# Shaping a Minibinder Against a Histidine Phosphatase Family Protein

The target is a histidine phosphatase family protein from Betaproteobacteria, and the sequence used may be just one domain of it. The site is a largely helical surface that mixes hydrophobic and charged side chains, and the binder is a 72-residue miniprotein.

Target sequence: MTYIMTYQADRPFTLYFVRHGVTEPNFKGLRCGGDLDVPLMDIGCDQAYLLAKQIDRMKLDVGLIVTGALIRTRQTASIISAVLGNLPIEVDPLFNERHLGAWNNQSIEATEEQLKNRVTPPGGESEDMFARRVATGLDHIRAKLDRRPLIVSSKGVGRILNGLLGGDGRMQVGNGEVVEFIVAPAASGAATVRVNRPHQL

Starting binder sequence: SPFAALGKIAEGEGYPDSEIREVLREAIEYLRKNPSPFEKDEALLNAKMMRYRGIEAANKLIDRLEEEARKI

Modelled complex:
Amino acid sequence: MTYIMTYQADRPFTLYFVRHGVTEPNFKGLRCGGDLDVPLMDIGCDQAYLLAKQIDRMKLDVGLIVTGALIRTRQTASIISAVLGNLPIEVDPLFNERHLGAWNNQSIEATEEQLKNRVTPPGGESEDMFARRVATGLDHIRAKLDRRPLIVSSKGVGRILNGLLGGDGRMQVGNGEVVEFIVAPAASGAATVRVNRPHQL
Amino acid sequence: SPFAALGKIAEGEGYPDSEIREVLREAIEYLRKNPSPFEKDEALLNAKMMRYRGIEAANKLIDRLEEEARKI
């Protein structure tokens, strides 16, 4: 992709990322953008609880949860916070899922080629608009890196973070999955990333 | 771990009934050998997801998976 923004990093860091638990559109294989504020299914709450226990077993020293403003990410963040000892939660709408406009409630399969070709969903965000706001959100987190933040967000944000941090921009995070972004500066100052997926379901 | 394959079935991947049953048998055996609170919760979640999907051809094996998990 010729227009992926590259994030600048002045020191190595690790960032933990979680995609919220399953929602009804996810369960049905339908697109669910940041312009739809739908809650977790009951099984999505169970999924978030199991994820929280997984994170606890990993003995991660997480001190802060940063969530998007959508109810599905806030619900997931609240469950994780409670299990990890009532961690502070900060809400940052810059980590909301991409607005998908006319793609909302359409089949993921039917819209996937358009996504891969960087088509802007009618009434939604372009890839560039989406990447810019996620990069700004990451700037907000940089002052908090010593607290080892855990980002609770959405599929599209995980994909965009991968690209911003020097990856191929093709990463797909599952519902209730945790990933590690292991980031280092190149000689140029551009971020480079390695992704670790400790417990894929 | 057979729970990775079980999770994909629970997500609605179009698997043949015989493959679904095989993965469930493997998960039951894995759980018997690895009885832990985490594996219990993982088994119960996947069983619940599969019932939500309406995977009726495997109901007896889903029942057995839940039964094994509840022993933990």

Nothing here is measured: the structures are predicted, and each effect on binding is a computer model's judgment of the interface.

The starting binder engages the site through its third helix. At one end, its Phe38 rests against the target's Leu50, Gln54 and Arg57. At the other, its Tyr52 lies against the target's Phe27, Met41 and Ile43. Each trial mutates the running best, which is initially this design.

## Trial 1: E11R + G14V

E11R + G14V is predicted to impair binding. Neither the binder's Glu11, in helix 1, nor its Gly14, in a loop, has a steady target contact beforehand, and the variant cannot be placed reliably. The pair reverses a charge and restricts a flexible backbone position, but the contacts do not explain the loss.

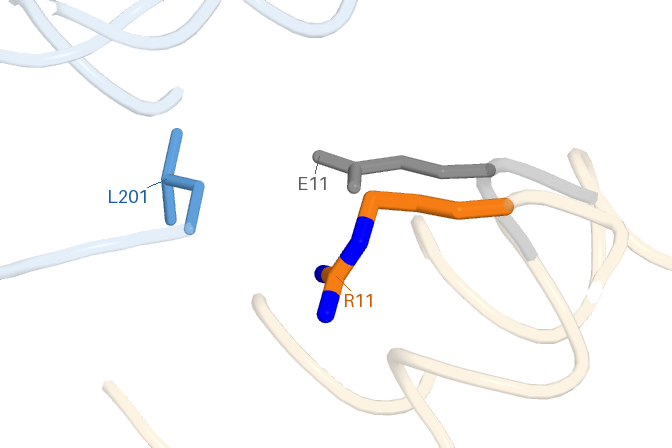
E11R is shown near the target's Leu201, with the old side chain gray, the new one orange and the target's residues blue. These views use one predicted model apiece and draw its polar contacts as dashes; some don't hold up in repeat predictions, and the text doesn't count them.

## Trial 2: E39S + D41S

With E39S + D41S, the modelled interaction gets much weaker. On helix 3, the binder's Asp41 forms a salt bridge with the target's Lys53, while its Glu39 grazes the target's Arg57. Serines remove both negative charges beside this basic patch and also favor helices less. Either effect could explain why no dependable pose remains.

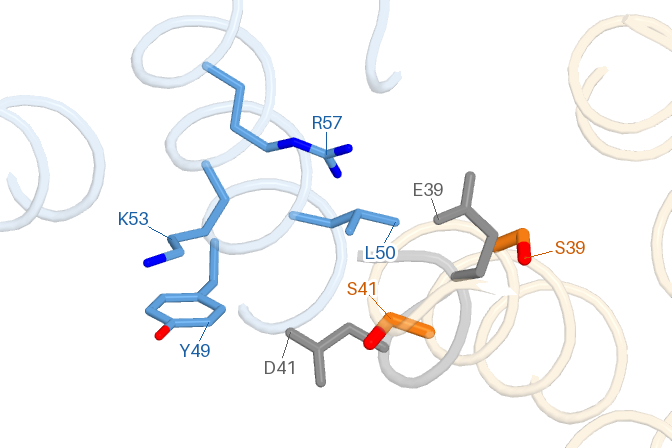
E39S + D41S is shown with the target's Tyr49, Leu50, Lys53 and Arg57.

## Trial 3: E42I + R53F

A large drop in predicted binding follows E42I + R53F. The binder's Glu42 originally lies against the target's Leu50, and its Arg53 both touches the target's Phe27 and hydrogen-bonds to that residue's backbone. Hydrophobic replacements might seem to suit such neighbors, but they give up polar groups and change shape. The variant's position is uncertain, and the two effects cannot be separated.

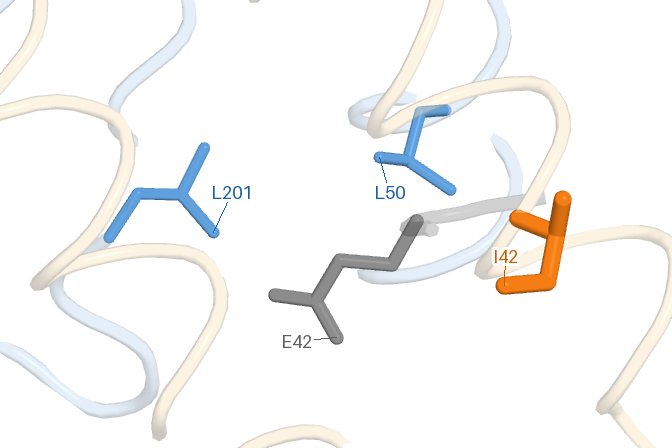
E42I, laid onto the earlier design's pose, is shown with the target's Leu50 and Leu201.

## Trial 4: K48W

K48W alone makes the modelled interaction far weaker. The binder's Lys48, midway along the contact helix, lays its hydrocarbon stem against the target's Ile43 and pairs its charged tip with the target's Asp46. Tryptophan is bulky and uncharged, so the lost salt bridge, a poor fit or both probably account for the absence of a reliable pose.

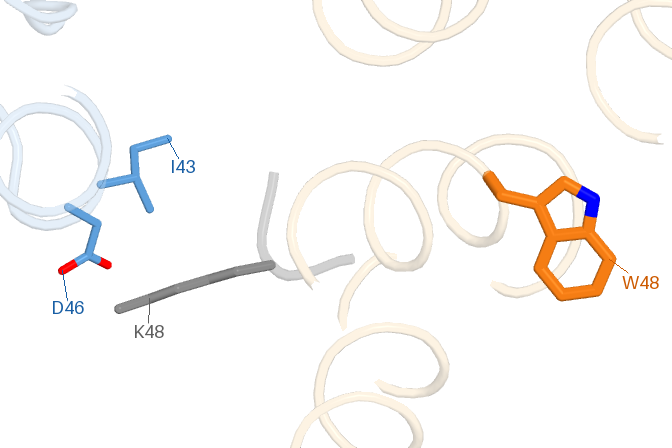
K48W, laid onto the earlier design's pose, is shown with the target's Ile43 and Asp46.

## Trial 5: M49Y

M49Y leaves predicted binding essentially unchanged. The binder's Met49 touches the target's Ile43, and tyrosine keeps that contact while also reaching the target's Phe27. Meanwhile, the binder's Arg53 loses its hydrogen bond to the Phe27 backbone. Gain and loss may cancel, and the starting design remains the running best.

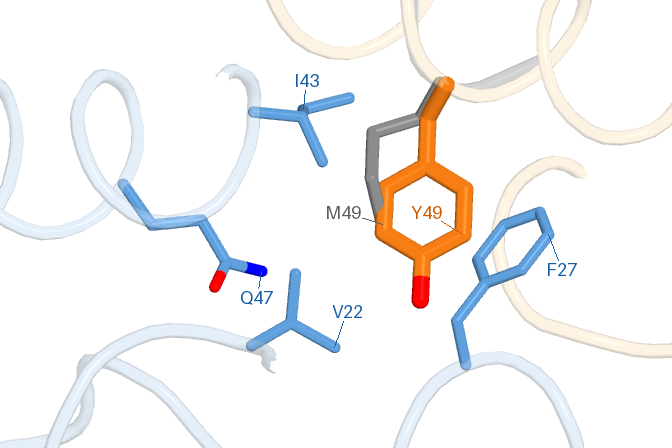
M49Y is shown with the target's Val22, Phe27, Ile43 and Gln47.

## Trial 6: G14V + N46Y

G14V + N46Y is predicted to improve binding greatly, and the variant becomes the running best. Neither the loop position nor position 46 on helix 3 steadily touches the target, before or after. The new contacts arise elsewhere: the target's Asp42 gains a salt bridge from the binder's Lys48 and a hydrogen bond from its Tyr52. The mutations may act indirectly, by adjusting the binder's shape or seating, but neither can be credited alone.

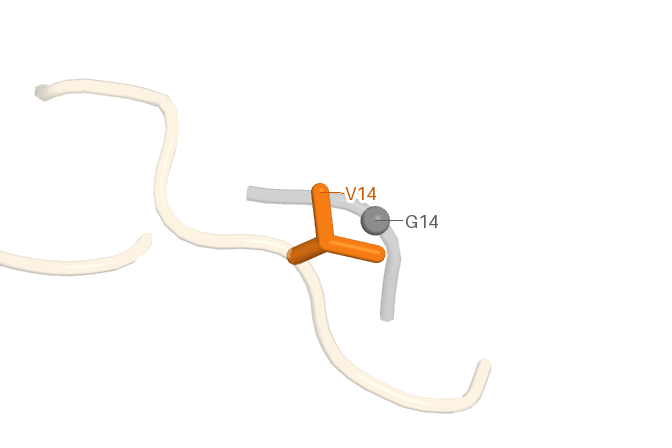
G14V is shown with no target residue close enough to be drawn.

## Trial 7: E11Q

The modelled interaction gets weaker with E11Q. In the running best, the binder's Glu11 brushes the target's Gln47 and Asn175. Neutral glutamine does likewise and also skims the target's Leu201. The binder's Tyr46 now meets Leu201 too, while its Phe38 loses a contact with the target's Lys53. These small shifts offer no clear explanation, and the mutation is dropped.

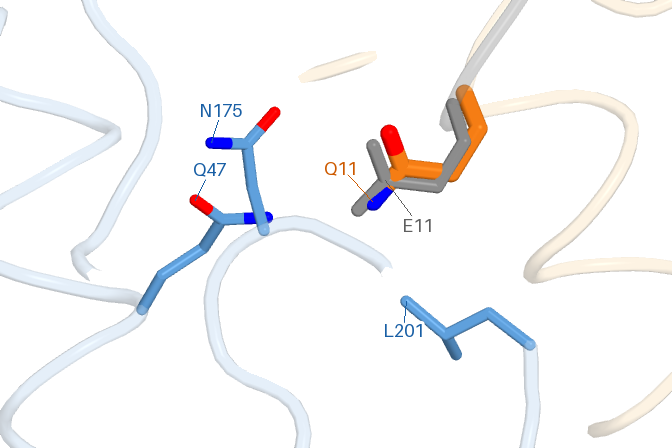
E11Q is shown with the target's Gln47, Asn175 and Leu201.

## Trial 8: E11Y + F38R

E11Y + F38R sharply impairs predicted binding. The binder's Glu11 makes only glancing contacts, whereas its Phe38 sits against the target's Leu50, Lys53, Gln54 and Arg57. Arginine would bring a positive charge beside that lysine and arginine, so repulsion is a plausible reason why no convincing pose emerges. The tyrosine may also contribute.

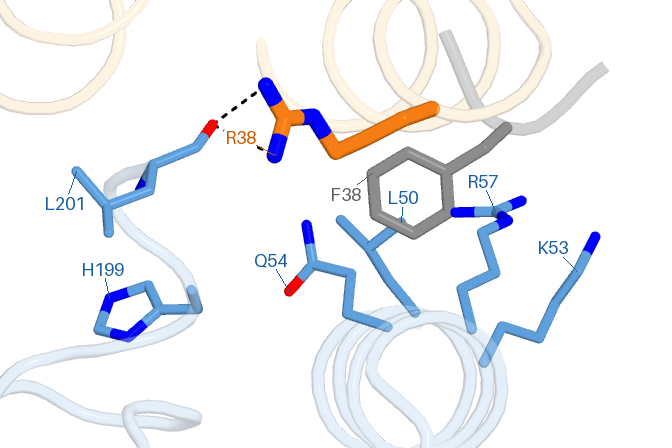
F38R is shown with the target's Leu50, Lys53, Gln54, Arg57, His199 and Leu201.

## Trial 9: L45H + K48L

L45H + K48L weakens the modelled interaction severely, leaving the binder's placement unresolved. Its Leu45 normally nestles against the target's Asp46, Gln47 and Leu50, and its Lys48 touches the target's Ile43 while forming salt bridges with Asp42 and Asp46. Histidine makes a central hydrophobic position more polar, and leucine cannot pair with aspartates. The result agrees with trial 4 in suggesting a need for the lysine's charge, although L45H may share the blame.

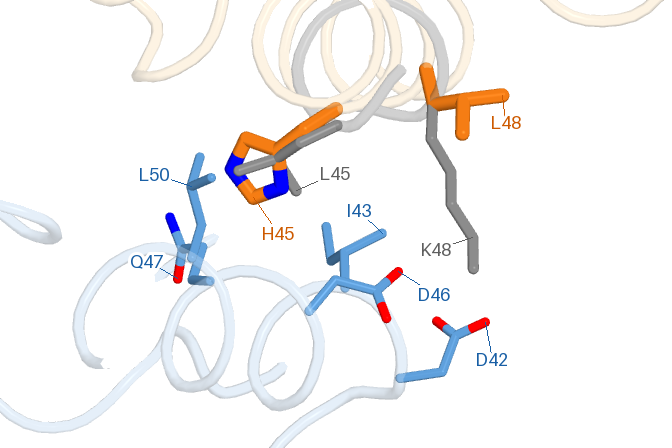
L45H + K48L, laid onto the earlier design's pose, is shown with the target's Asp42, Ile43, Asp46, Gln47 and Leu50.

## Trial 10: E11R

With E11R, the modelled interaction gets stronger, and this variant is carried forward. Where glutamate only brushed the target's Gln47 and Asn175, the longer arginine rests against Gln200 in the target's C-terminal loop. The binder's Glu42 shifts from the target's Leu50 to Leu201, its Asp41 picks up Leu50, and its Phe38 gains the target's His199.

Since glutamine was unfavorable at position 11, the benefit probably comes from arginine's reach or positive charge rather than simple removal of the acid. E11R + G14V fared worse in trial 1, and that variant differs from this one only in lacking N46Y. Tyr46 therefore matters in this combination.

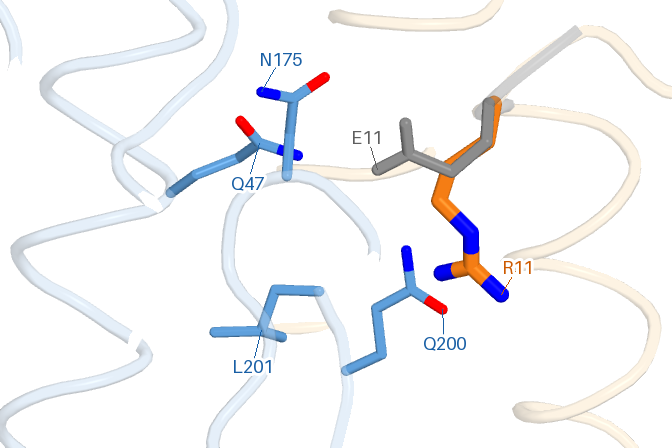
E11R is shown with the target's Gln47, Asn175, Gln200 and Leu201.

## Trial 11: F38M + Y46I

Predicted binding falls steeply with F38M + Y46I. Methionine keeps the binder's contacts from position 38 to the target's Gln54 and Arg57, but loses Leu50 and His199. In the running best, the binder's Tyr46 hydrogen-bonds to the backbone of the target's Gln200 and lies against Leu201. Isoleucine, shorter and without a hydroxyl, makes no steady contact. Both mutations thus appear to loosen the hold on the target's C-terminal loop.

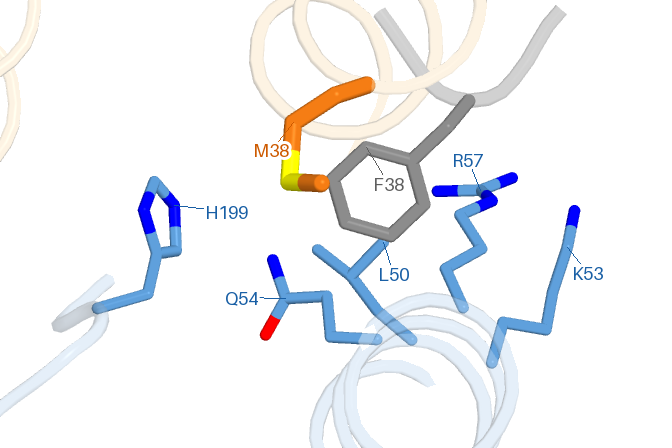
F38M is shown with the target's Leu50, Lys53, Gln54, Arg57 and His199.

## Trial 12: E42D

E42D is predicted to impair binding. Like the glutamate it replaces, the binder's new aspartate hydrogen-bonds to the target's His199 and touches Leu201, and it adds a hydrogen bond to Gln54. The binder's Asp41 also gains a salt bridge with the target's Arg57, but its Phe38 leaves Leu50. The shorter acid may pull the helix into a poorer fit despite the extra polar contacts.

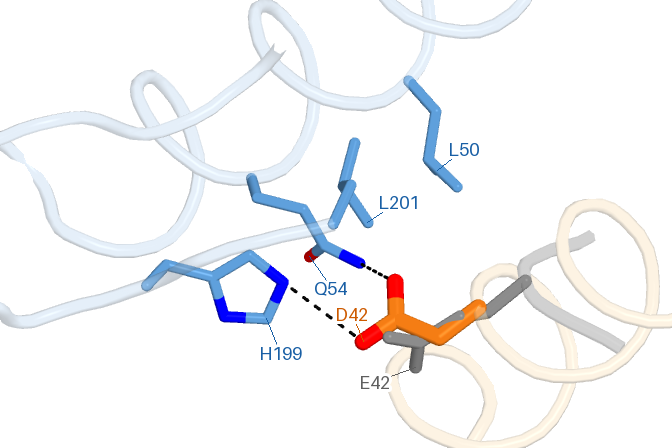
E42D is shown with the target's Leu50, Gln54, His199 and Leu201.

## Trial 13: R21K

R21K makes no appreciable difference to the modelled interaction. The binder's position 21, on helix 2, has no steady target contact with either side chain, and the swap preserves its charge. The binder's Glu42 regains contact with the target's Leu50, but the running best stays as it is.

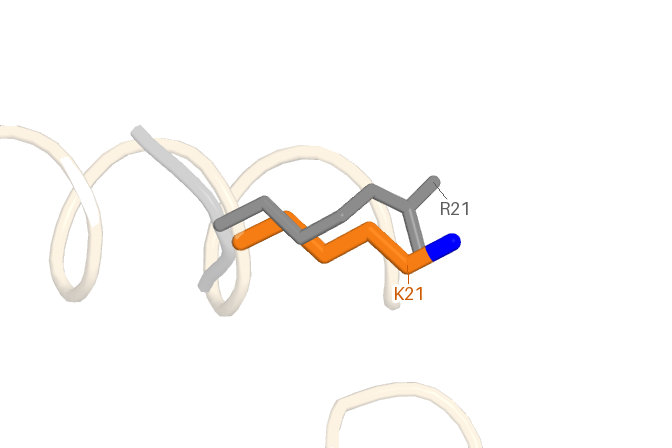
R21K is shown with no target residue near enough to be drawn.

## Trial 14: E42F + Y52R

The modelled interaction becomes much weaker with E42F + Y52R, and no trustworthy pose is found. Phenylalanine cannot reproduce the hydrogen bond from the binder's Glu42 to the target's His199. Arginine replaces the binder's Tyr52, whose ring covers the target's Phe27, Met41 and Ile43 while it hydrogen-bonds to Asp42. A charged group probably suits that hydrophobic patch poorly, though either mutation could be responsible.

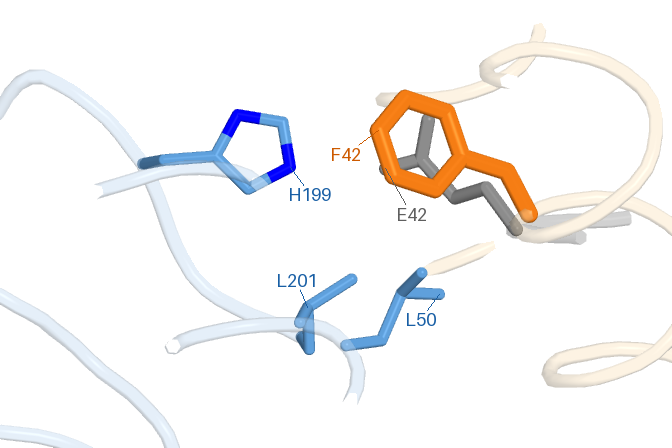
E42F, laid onto the earlier design's pose, is shown with the target's Leu50, His199 and Leu201.

## Trial 15: F38E

Under F38E, predicted binding holds about level, and the mutation is not kept. Glutamate gives up the ring's contacts with the target's Leu50 and His199, but hydrogen-bonds to Gln54 and stays against Arg57. The binder's Leu45 also loses the target's Asp46, and its Tyr46 loses Leu201. An acid beside basic residues may compensate for the lost packing. The ring is evidently replaceable, which suggests, without proving, that Y46I drove the loss in trial 11.

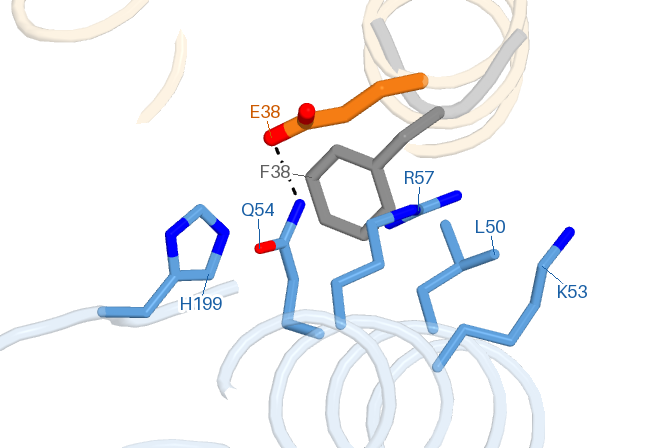
F38E is shown with the target's Leu50, Lys53, Gln54, Arg57 and His199.

## The final design

The overall best comes from trial 10 and carries E11R + G14V + N46Y. Its predicted binding is far better than the starting design's, and its interface is modelled with confidence.

Final binder sequence: SPFAALGKIARGEVYPDSEIREVLREAIEYLRKNPSPFEKDEALLYAKMMRYRGIEAANKLIDRLEEEARKI

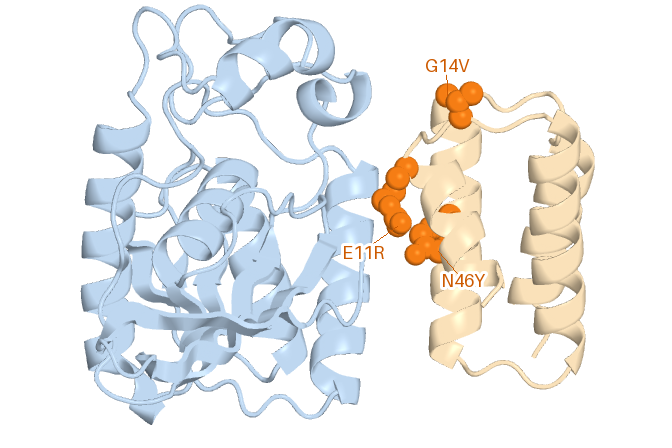
The whole final complex is shown with the target pale blue, the binder pale orange and the side chains that differ from the start as orange spheres.

## What this target wants from a binder

The predictions favor a helix that matches the site's alternating chemistry. The best-supported requirement is the binder's Lys48, facing the target's Asp42 and Asp46. Paired mutations also support keeping the binder's Asp41 opposite the target's Lys53, hydrophobic Leu45 against Leu50, and aromatic Tyr52 over Phe27, Met41 and Ile43. The binder's Met49 and Arg53 border that last patch, and position 49 also accepts tyrosine.

Toward the target's C-terminal loop, the predictions favor the binder's full-length Glu42 at His199, with Tyr46 and Arg11 at Gln200. Val14 accompanies these, though its own contribution is unknown. The binder's position 38 accepts phenylalanine or glutamate.

The changes predicted to be best avoided are removing the charge of the binder's Lys48, shortening its Glu42 and putting glutamine at position 11. With less certainty, the same goes for hydrophobic residues at position 42, arginine at 38 or 52, and replacing Tyr46 or the acids that face the target's basic patch.